# Designing a nanobody against a thiol-disulfide isomerase

The target is a thiol-disulfide isomerase from Hyphomonadaceae.

Target sequence: MRRQTLLSALIAPLFMIAACGGSDTPAETSAEAAYTPTPITHINEDFSPEDDPIADLAEAMELAQAEGKYILMDVGGEWCSWCHLIDAYIETNQPTHEAFACAFVVLKVNYSDENENEEFLSAYPERQGYPHFFVLDAQGELVASQGTGELEEGRGYNEEAMVSFANQYCESA

Starting nanobody, numbered sequentially along the chain: QVQLQESGGGLVQAGGSLRLSCAASGSISGIISMTWYRQAPGKQREWVATMSSSGRTYYASSVEGRFTLSRDNAKNTVYLQMNSLKPEDTAVYYCNLLMPLALYWGQGTQVTVSS

Predicted starting complex, target first:
Amino acid sequence: MRRQTLLSALIAPLFMIAACGGSDTPAETSAEAAYTPTPITHINEDFSPEDDPIADLAEAMELAQAEGKYILMDVGGEWCSWCHLIDAYIETNQPTHEAFACAFVVLKVNYSDENENEEFLSAYPERQGYPHFFVLDAQGELVASQGTGELEEGRGYNEEAMVSFANQYCESA
Amino acid sequence: QVQLQESGGGLVQAGGSLRLSCAASGSISGIISMTWYRQAPGKQREWVATMSSSGRTYYASSVEGRFTLSRDNAKNTVYLQMNSLKPEDTAVYYCNLLMPLALYWGQGTQVTVSS
């Protein structure tokens, strides 16, 4: 709900973003030059030991069906530095972001000392490390198990690998 | 080795009630959840309600307040009590069973709500 004012040097910070209705800024706008990321639907923002993955998966299936997408089940924890790194990469690397937005509703499942979610995660193959990606269809059936170490490059991620992974599940690509 | 059996479907007038059953048998150690879906003609299958192994229940917004899950653990059966039925609830209702390394589907039971 935060509004953004851009150019306020002095007491004239009321530059409308005249965005509404179309003209106060009738002033032409260069909005077409700016990149606006396609939103990625996230069931949860963080890995939380208190989240219930049964409830979260049910919501993910509903949204994935409504959006015509797969579910990316991201298994990890807040303790996990690579989990934060891949999240940041997906949000900031434009080709990766758009491929993930096309393909997925994203569901985080917590794995941590506080709650390993052992019963829920027993429905899926064992992970070799974290973060780990499972891909489900909109009916919740497992389609793929993807170790994220295979997507790494140096101390980050390989753009082509990330985009190719997501594009397998983007039906409009 | 796992068998799911839905029952309790039928024809009912709008405003009426039905109770569906989903009974699981066979090699069913470690049930994680039991879930109801429905599929109307010409539409994709949609989620209706889920019961976890701990007995917690979750409902789609379109049915919350009208449908209620309950269970009989001795029979490994989950019930879906459907009240205040609407013509829009007409569908084949399926249950599924989430298990270690597996997801099983039942054959479905028809619910028809006439106006």

Every structure and outcome here is a computational prediction, and none is measured in the laboratory.

## CDR2 and CDR3 beside the target's Asp52 and Ser122

Carrying R56K in CDR2, the modelled complex appears more stable than with the starting nanobody. The binder's Arg56 forms a salt bridge with the target's Asp52, whereas the shorter Lys56 keeps the positive charge but only grazes that residue. The contacts do not explain the gain, though they suggest the salt bridge is dispensable. This variant becomes the template, the best design so far, on which the next step builds.

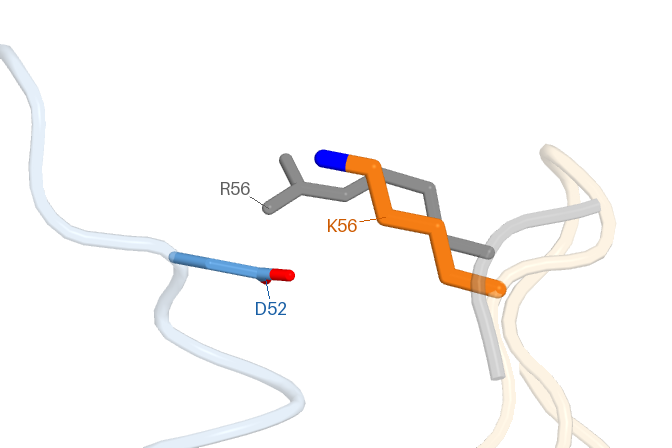
R56K beside the target's Asp52, with the old side chain in gray, the new one in orange and target residues in blue. Each close-up shows one of several predicted models, with close polar atoms joined by dashes; the discussion ignores those that don't recur across predictions.

Our calculations indicate that P100F, in CDR3, strongly disfavors complex formation. The binder's Pro100 rests against the target's helical Ser122, but with Phe100 no reliable binding geometry emerges. Proline is compact and restricts the backbone, so a bulky aromatic residue may both crowd the site and loosen the loop. The template keeps Pro100.

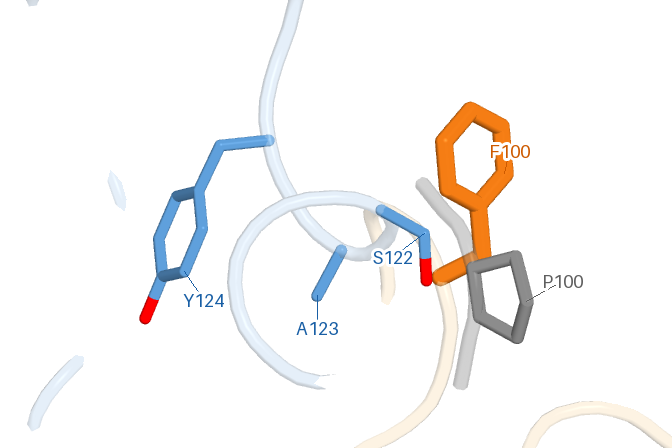
P100F with the target's Ser122, Ala123 and Tyr124.

Applied to the template, P100R is predicted to weaken binding greatly. Arginine could in principle hydrogen-bond to the target's Ser122, where proline only makes close contact, yet the variant cannot be placed with confidence. Two chemically different large residues fare alike, which points to size or loop shape as the problem. Pro100 stays.

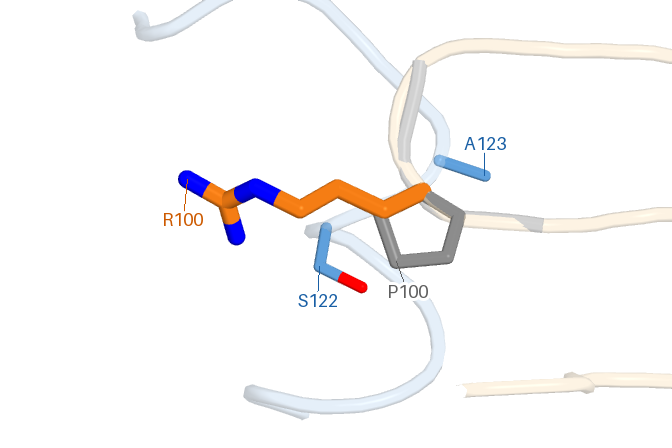
P100R with the target's Ser122 and Ala123.

The pair I32V/L101S pushes predicted binding sharply downward. In the template, Ile32 of CDR1 lies against the target's Glu119 and Ala123. Leu101 of CDR3 makes a backbone-to-backbone hydrogen bond with the target's Ser122 and leans on its Tyr124 and Pro125. Both replacements remove nonpolar surface, but the variant's position is uncertain and neither can be blamed separately. Neither is kept.

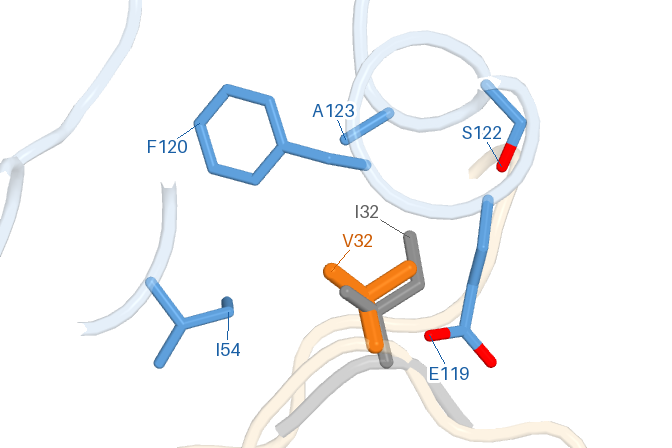
I32V, with the variant laid onto the template's pose, near the target's Ile54, Glu119, Phe120, Ser122 and Ala123.

## The CDR loops near the target's Ile54 and Glu119

For K56H, the computed verdict is strongly destabilizing. The binder's Lys56 just reaches the target's Asp52, while His56, shorter and mostly uncharged, has no lasting contact with the target. The binder's Pro100 also loses its contact with the target's Ser122. So large an effect from so peripheral a residue may reflect a wider shift in how this template sits. Lys56 remains.

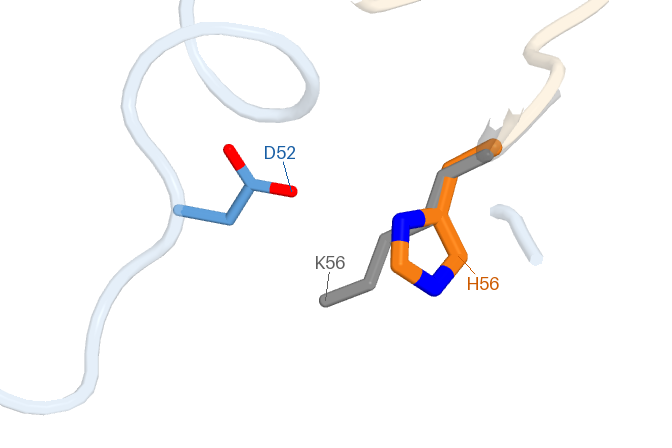
K56H beside the target's Asp52.

Should I32N/S52Y be adopted, the target is expected to be held far more weakly. The binder's Ile32 covers the target's Glu119 and Ala123, and the binder's small Ser52 fits against the target's Ile54. With the replacements, no dependable arrangement is found. Asparagine puts a polar amide into a nonpolar contact and tyrosine may be too large for its space, so either could be responsible. The template is unchanged.

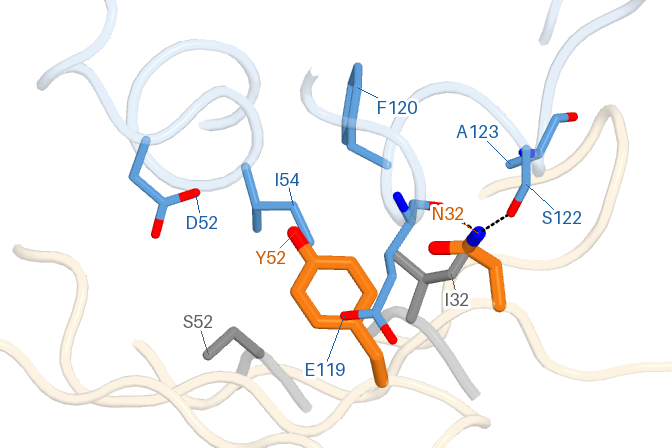
I32N/S52Y with the target's Asp52, Ile54, Glu119, Phe120, Ser122 and Ala123.

Carrying I31N, the modelled complex appears much less stable than the template. Ile31 of CDR1 only brushes the target's Glu119, yet the Asn31 variant has no well-defined placement. That faint contact cannot account for the loss, and the isoleucine may instead help to shape its own loop. It is retained.

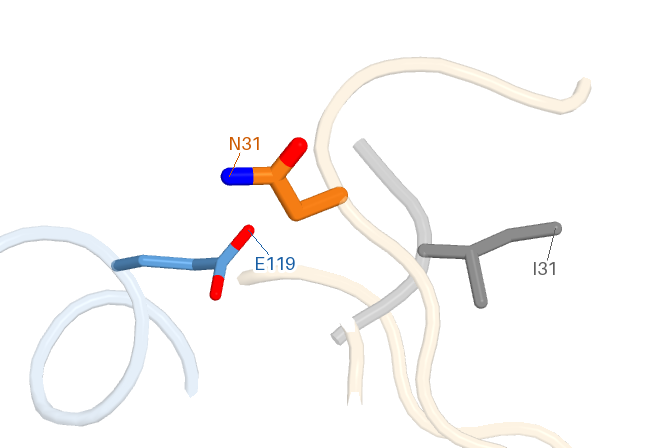
I31N, with the variant laid onto the template's pose, beside the target's Glu119.

## CDR3 between the target's Ser122 and Glu141

Our calculations indicate that L101I strongly disfavors complex formation. The binder's Leu101 bonds through its backbone to the target's Ser122 and touches Tyr124 and Pro125, whereas the Ile101 variant cannot be docked reliably. The two residues are isomers, but isoleucine branches right beside the backbone. That branch may hinder the conformation needed for the hydrogen bond. The replacement is dropped.

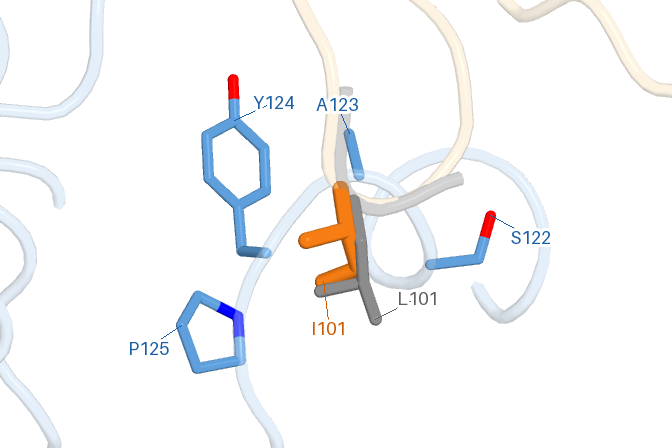
L101I with the target's Ser122, Ala123, Tyr124 and Pro125.

Applied to the template, L101G/L103N is predicted to favor binding. The binder's Gly101 gives up the contacts with the target's Tyr124 and Pro125 but keeps the backbone hydrogen bond to Ser122. Further along CDR3, Leu103 simply rests on the target's Glu141, while the amide of Asn103 hydrogen-bonds to it. The gain could come from glycine's freedom, from the new bond or from both. Evidently the leucine side chain at 101 is not essential, and this pair enters the template.

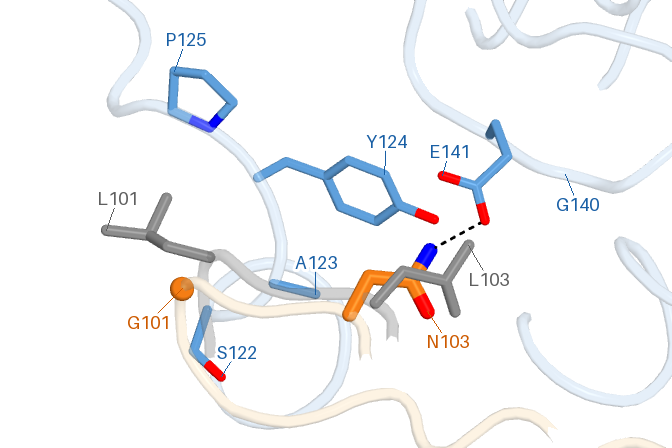
L101G/L103N with the target's Ser122 to Pro125, Gly140 and Glu141.

Next, P100S/G101S pushes computed binding downward. In this template the binder's Pro100 only skims the target's Ser122 and Ala123. Ser100 adds a hydrogen bond to Ser122, and Ser101 preserves the backbone bond that Gly101 makes. An added hydrogen bond therefore need not improve a design. Proline's rigidity and glycine's access to unusual backbone angles may be worth more, although this step cannot separate them. Both residues stay.

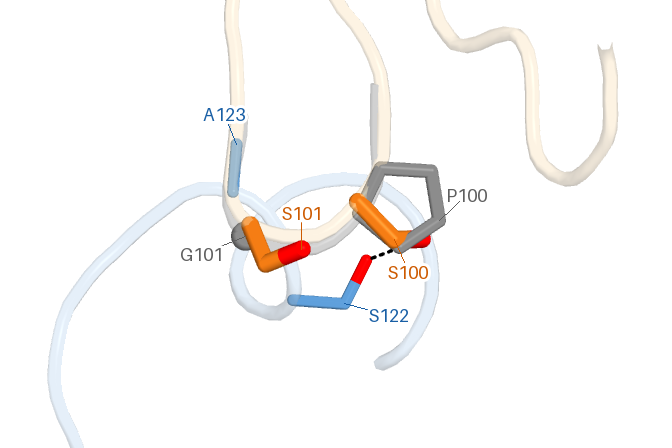
P100S/G101S with the target's Ser122 and Ala123.

For N103F, the predicted verdict is stabilizing. The binder's Asn103 hydrogen-bonds to the target's Glu141, whereas Phe103 lies across both Gly140 and Glu141. Nearby, the binder's Trp105 shifts its packing from the target's Glu141 to Gln139. Glycine leaves the backbone of this target loop exposed, and a flat ring probably gains more by covering it than asparagine does from a bond that competes with water. Phe103 joins the template.

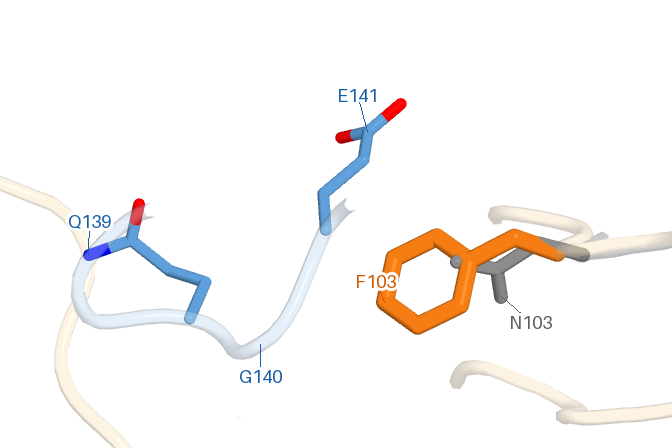
N103F with the target's Gln139, Gly140 and Glu141.

## Along the interface from the target's Asp52 to Glu141

Should K56H be adopted on this newer template, the target is expected to be held about equally tightly. As before, the binder's Lys56 grazes the target's Asp52 and His56 finds no stable partner. This time no other contact is lost. The remodelled CDR3 may make the complex less sensitive to this edge position, a reminder that a replacement's effect depends on its background. With no clear gain, Lys56 stays.

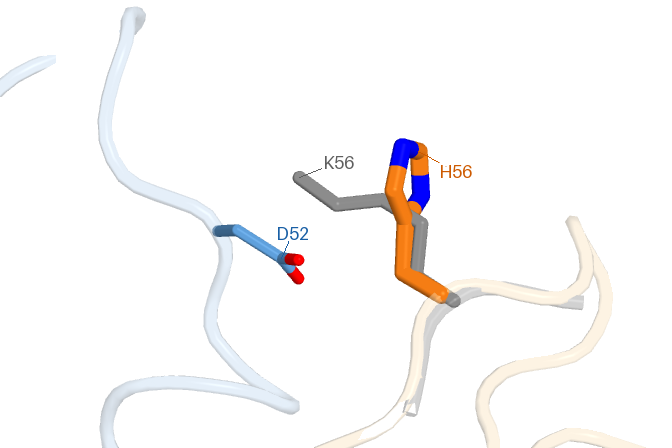
K56H on the newer template, beside the target's Asp52.

Carrying G101L/F103M, the modelled complex appears less stable than the template. The binder's Leu101 keeps the backbone bond to the target's Ser122 and regains Tyr124, while Met103 touches Gly140 and Glu141 just as Phe103 does. The binder's Trp105 also settles against Glu141 again. However, the binder's Ile32 and Arg45 lose their packing against the target's Phe120 and Gln139, respectively. The added bulk at 101 or the missing ring at 103 may shift the whole nanobody. Neither replacement is carried forward.

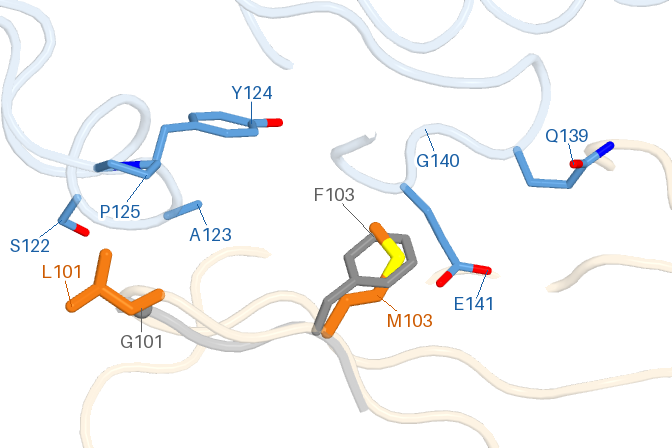
G101L/F103M with the target's Ser122 to Pro125 and Gln139 to Glu141.

Our calculations indicate that Y58L, in CDR2, strongly disfavors complex formation. The binder's Tyr58 does two jobs: its ring lies on the target's helical Ile54 and Ala55, and its hydroxyl bonds to Asp52. Leu58 keeps the nonpolar contacts but cannot make that bond, and the binder's Ile32 also loses the target's Phe120. Hydrophobicity alone seems insufficient here, so Tyr58 remains.

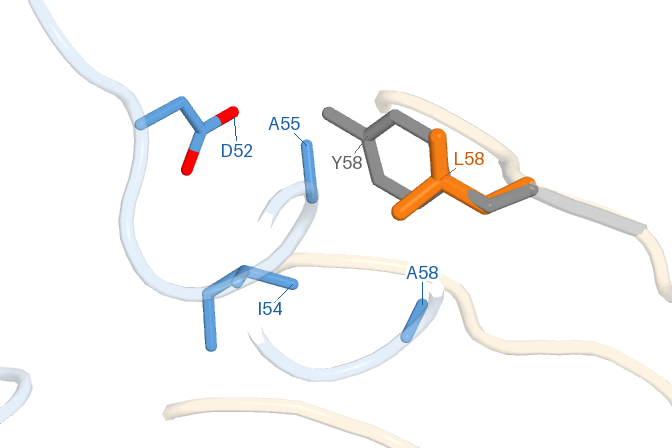
Y58L with the target's Asp52, Ile54, Ala55 and Ala58.

Applied to the template, I32H/F103H is predicted to weaken binding severely. The binder's Ile32 nestles against the target's Glu119, Phe120 and Ala123, and Phe103 covers Gly140 and Glu141. With histidines at both sites, the complex has no trustworthy geometry. A polar imidazole may be a poor substitute at either contact, but the two effects cannot be untangled. The template stands.

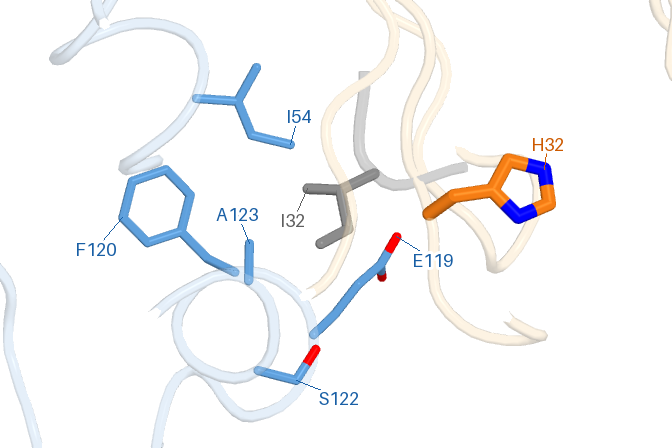
I32H with the target's Ile54, Glu119, Phe120, Ser122 and Ala123.

In CDR1, I31W pushes predicted binding steeply downward. Like Ile31, the much larger Trp31 makes only glancing contact with the target's Glu119, so the contacts offer no explanation. Since asparagine also fares badly here, the loop may depend on an aliphatic residue of moderate size. Ile31 is kept.

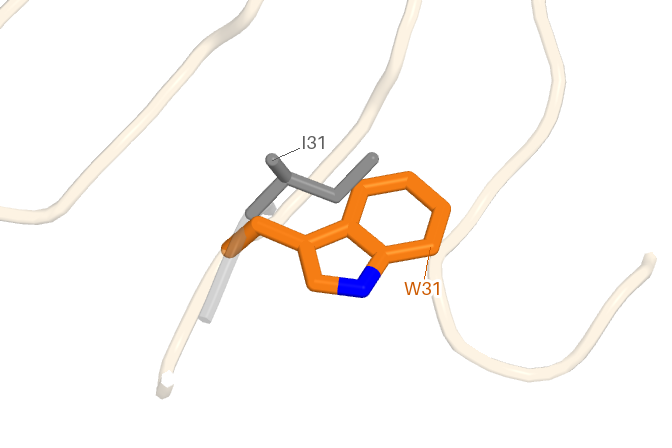
I31W, with no target residue close enough to be drawn.

For M99E, in CDR3, the computed verdict is destabilizing. Both Met99 and Glu99 hardly reach the target's Ala123. Elsewhere, the binder's Trp105 gains packing against the target's Glu141, while the binder's Ile32 loses Phe120. A new negative charge may be unwelcome near this acidic target surface, or it may disturb the loop. Met99 stays.

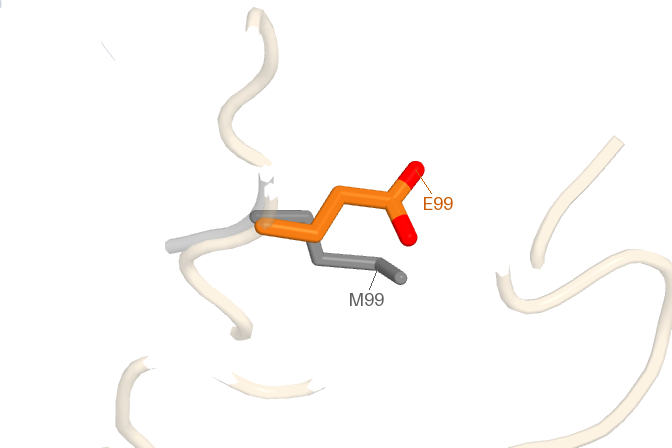
M99E, with no target residue near enough to be shown.

Should S53A/M99K be adopted, the target is expected to be held much more weakly. Ser53 of CDR2 hydrogen-bonds to the target's Glu119, and Met99 sits at the fringe of the target's Ala123. The variant yields no convincing placement. Alanine lacks the hydroxyl needed for the bond, and lysine puts a charge in place of a nonpolar side chain, so either may contribute. Both replacements are discarded.

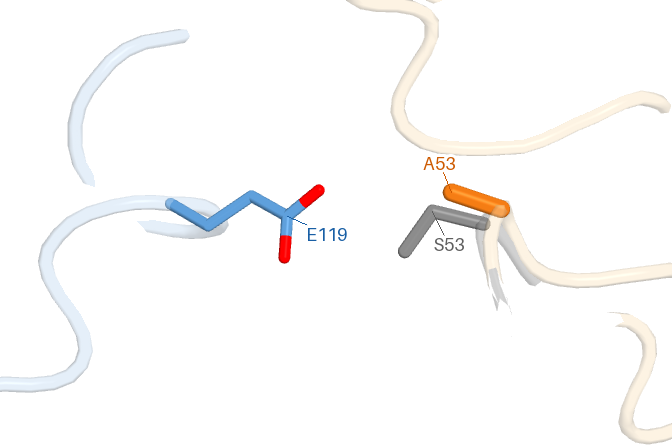
S53A beside the target's Glu119.

## The whole interface

The best design carries R56K/L101G/L103F relative to the start, with Phe103 reached by way of asparagine. Its predicted binding is far better than that of the starting nanobody, and its interface is modelled with confidence.

Final sequence: QVQLQESGGGLVQAGGSLRLSCAASGSISGIISMTWYRQAPGKQREWVATMSSSGKTYYASSVEGRFTLSRDNAKNTVYLQMNSLKPEDTAVYYCNLLMPGAFYWGQGTQVTVSS

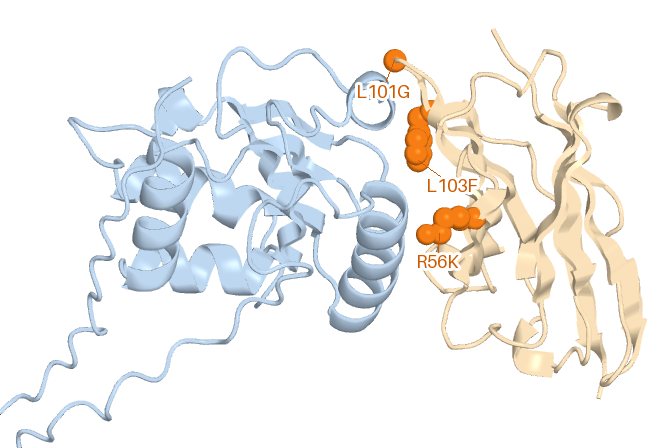
The whole final complex, with the target in pale blue, the binder in pale orange and the side chains that differ from the start as orange spheres.

At the target helix running from Glu119 to Ala123, the predictions favor nonpolar packing flanked by hydrogen bonds. The binder's Ile32 and Leu98 supply the packing, while the Ser53 hydroxyl bonds to the target's Glu119 and the Gly101 backbone to Ser122. Ile32, Ser53 and Gly101 are assessed only in paired replacements, so their individual worth is less certain.

At the target's Asp52, Ile54 and Ala55, the predictions favor tyrosine at binder position 58, offering both a ring and a hydroxyl. A salt bridge from position 56 appears unnecessary. Over the target's Gly140 and Glu141, they favor a flat, nonpolar phenylalanine at binder position 103.

The framework completes the modelled interface, although no step tests it. The binder's Trp47 lies on the target's Ala58, Met61 and Glu62. The binder's Tyr37, Arg45 and Trp105 gather around the target's Gln139, and Trp105 also bonds to Glu141.

The predictions argue against large residues at binder position 100, isoleucine at 101, leucine at 58 and glutamate at 99. They also favor leaving the binder's Ile31 alone, even though it scarcely meets the target.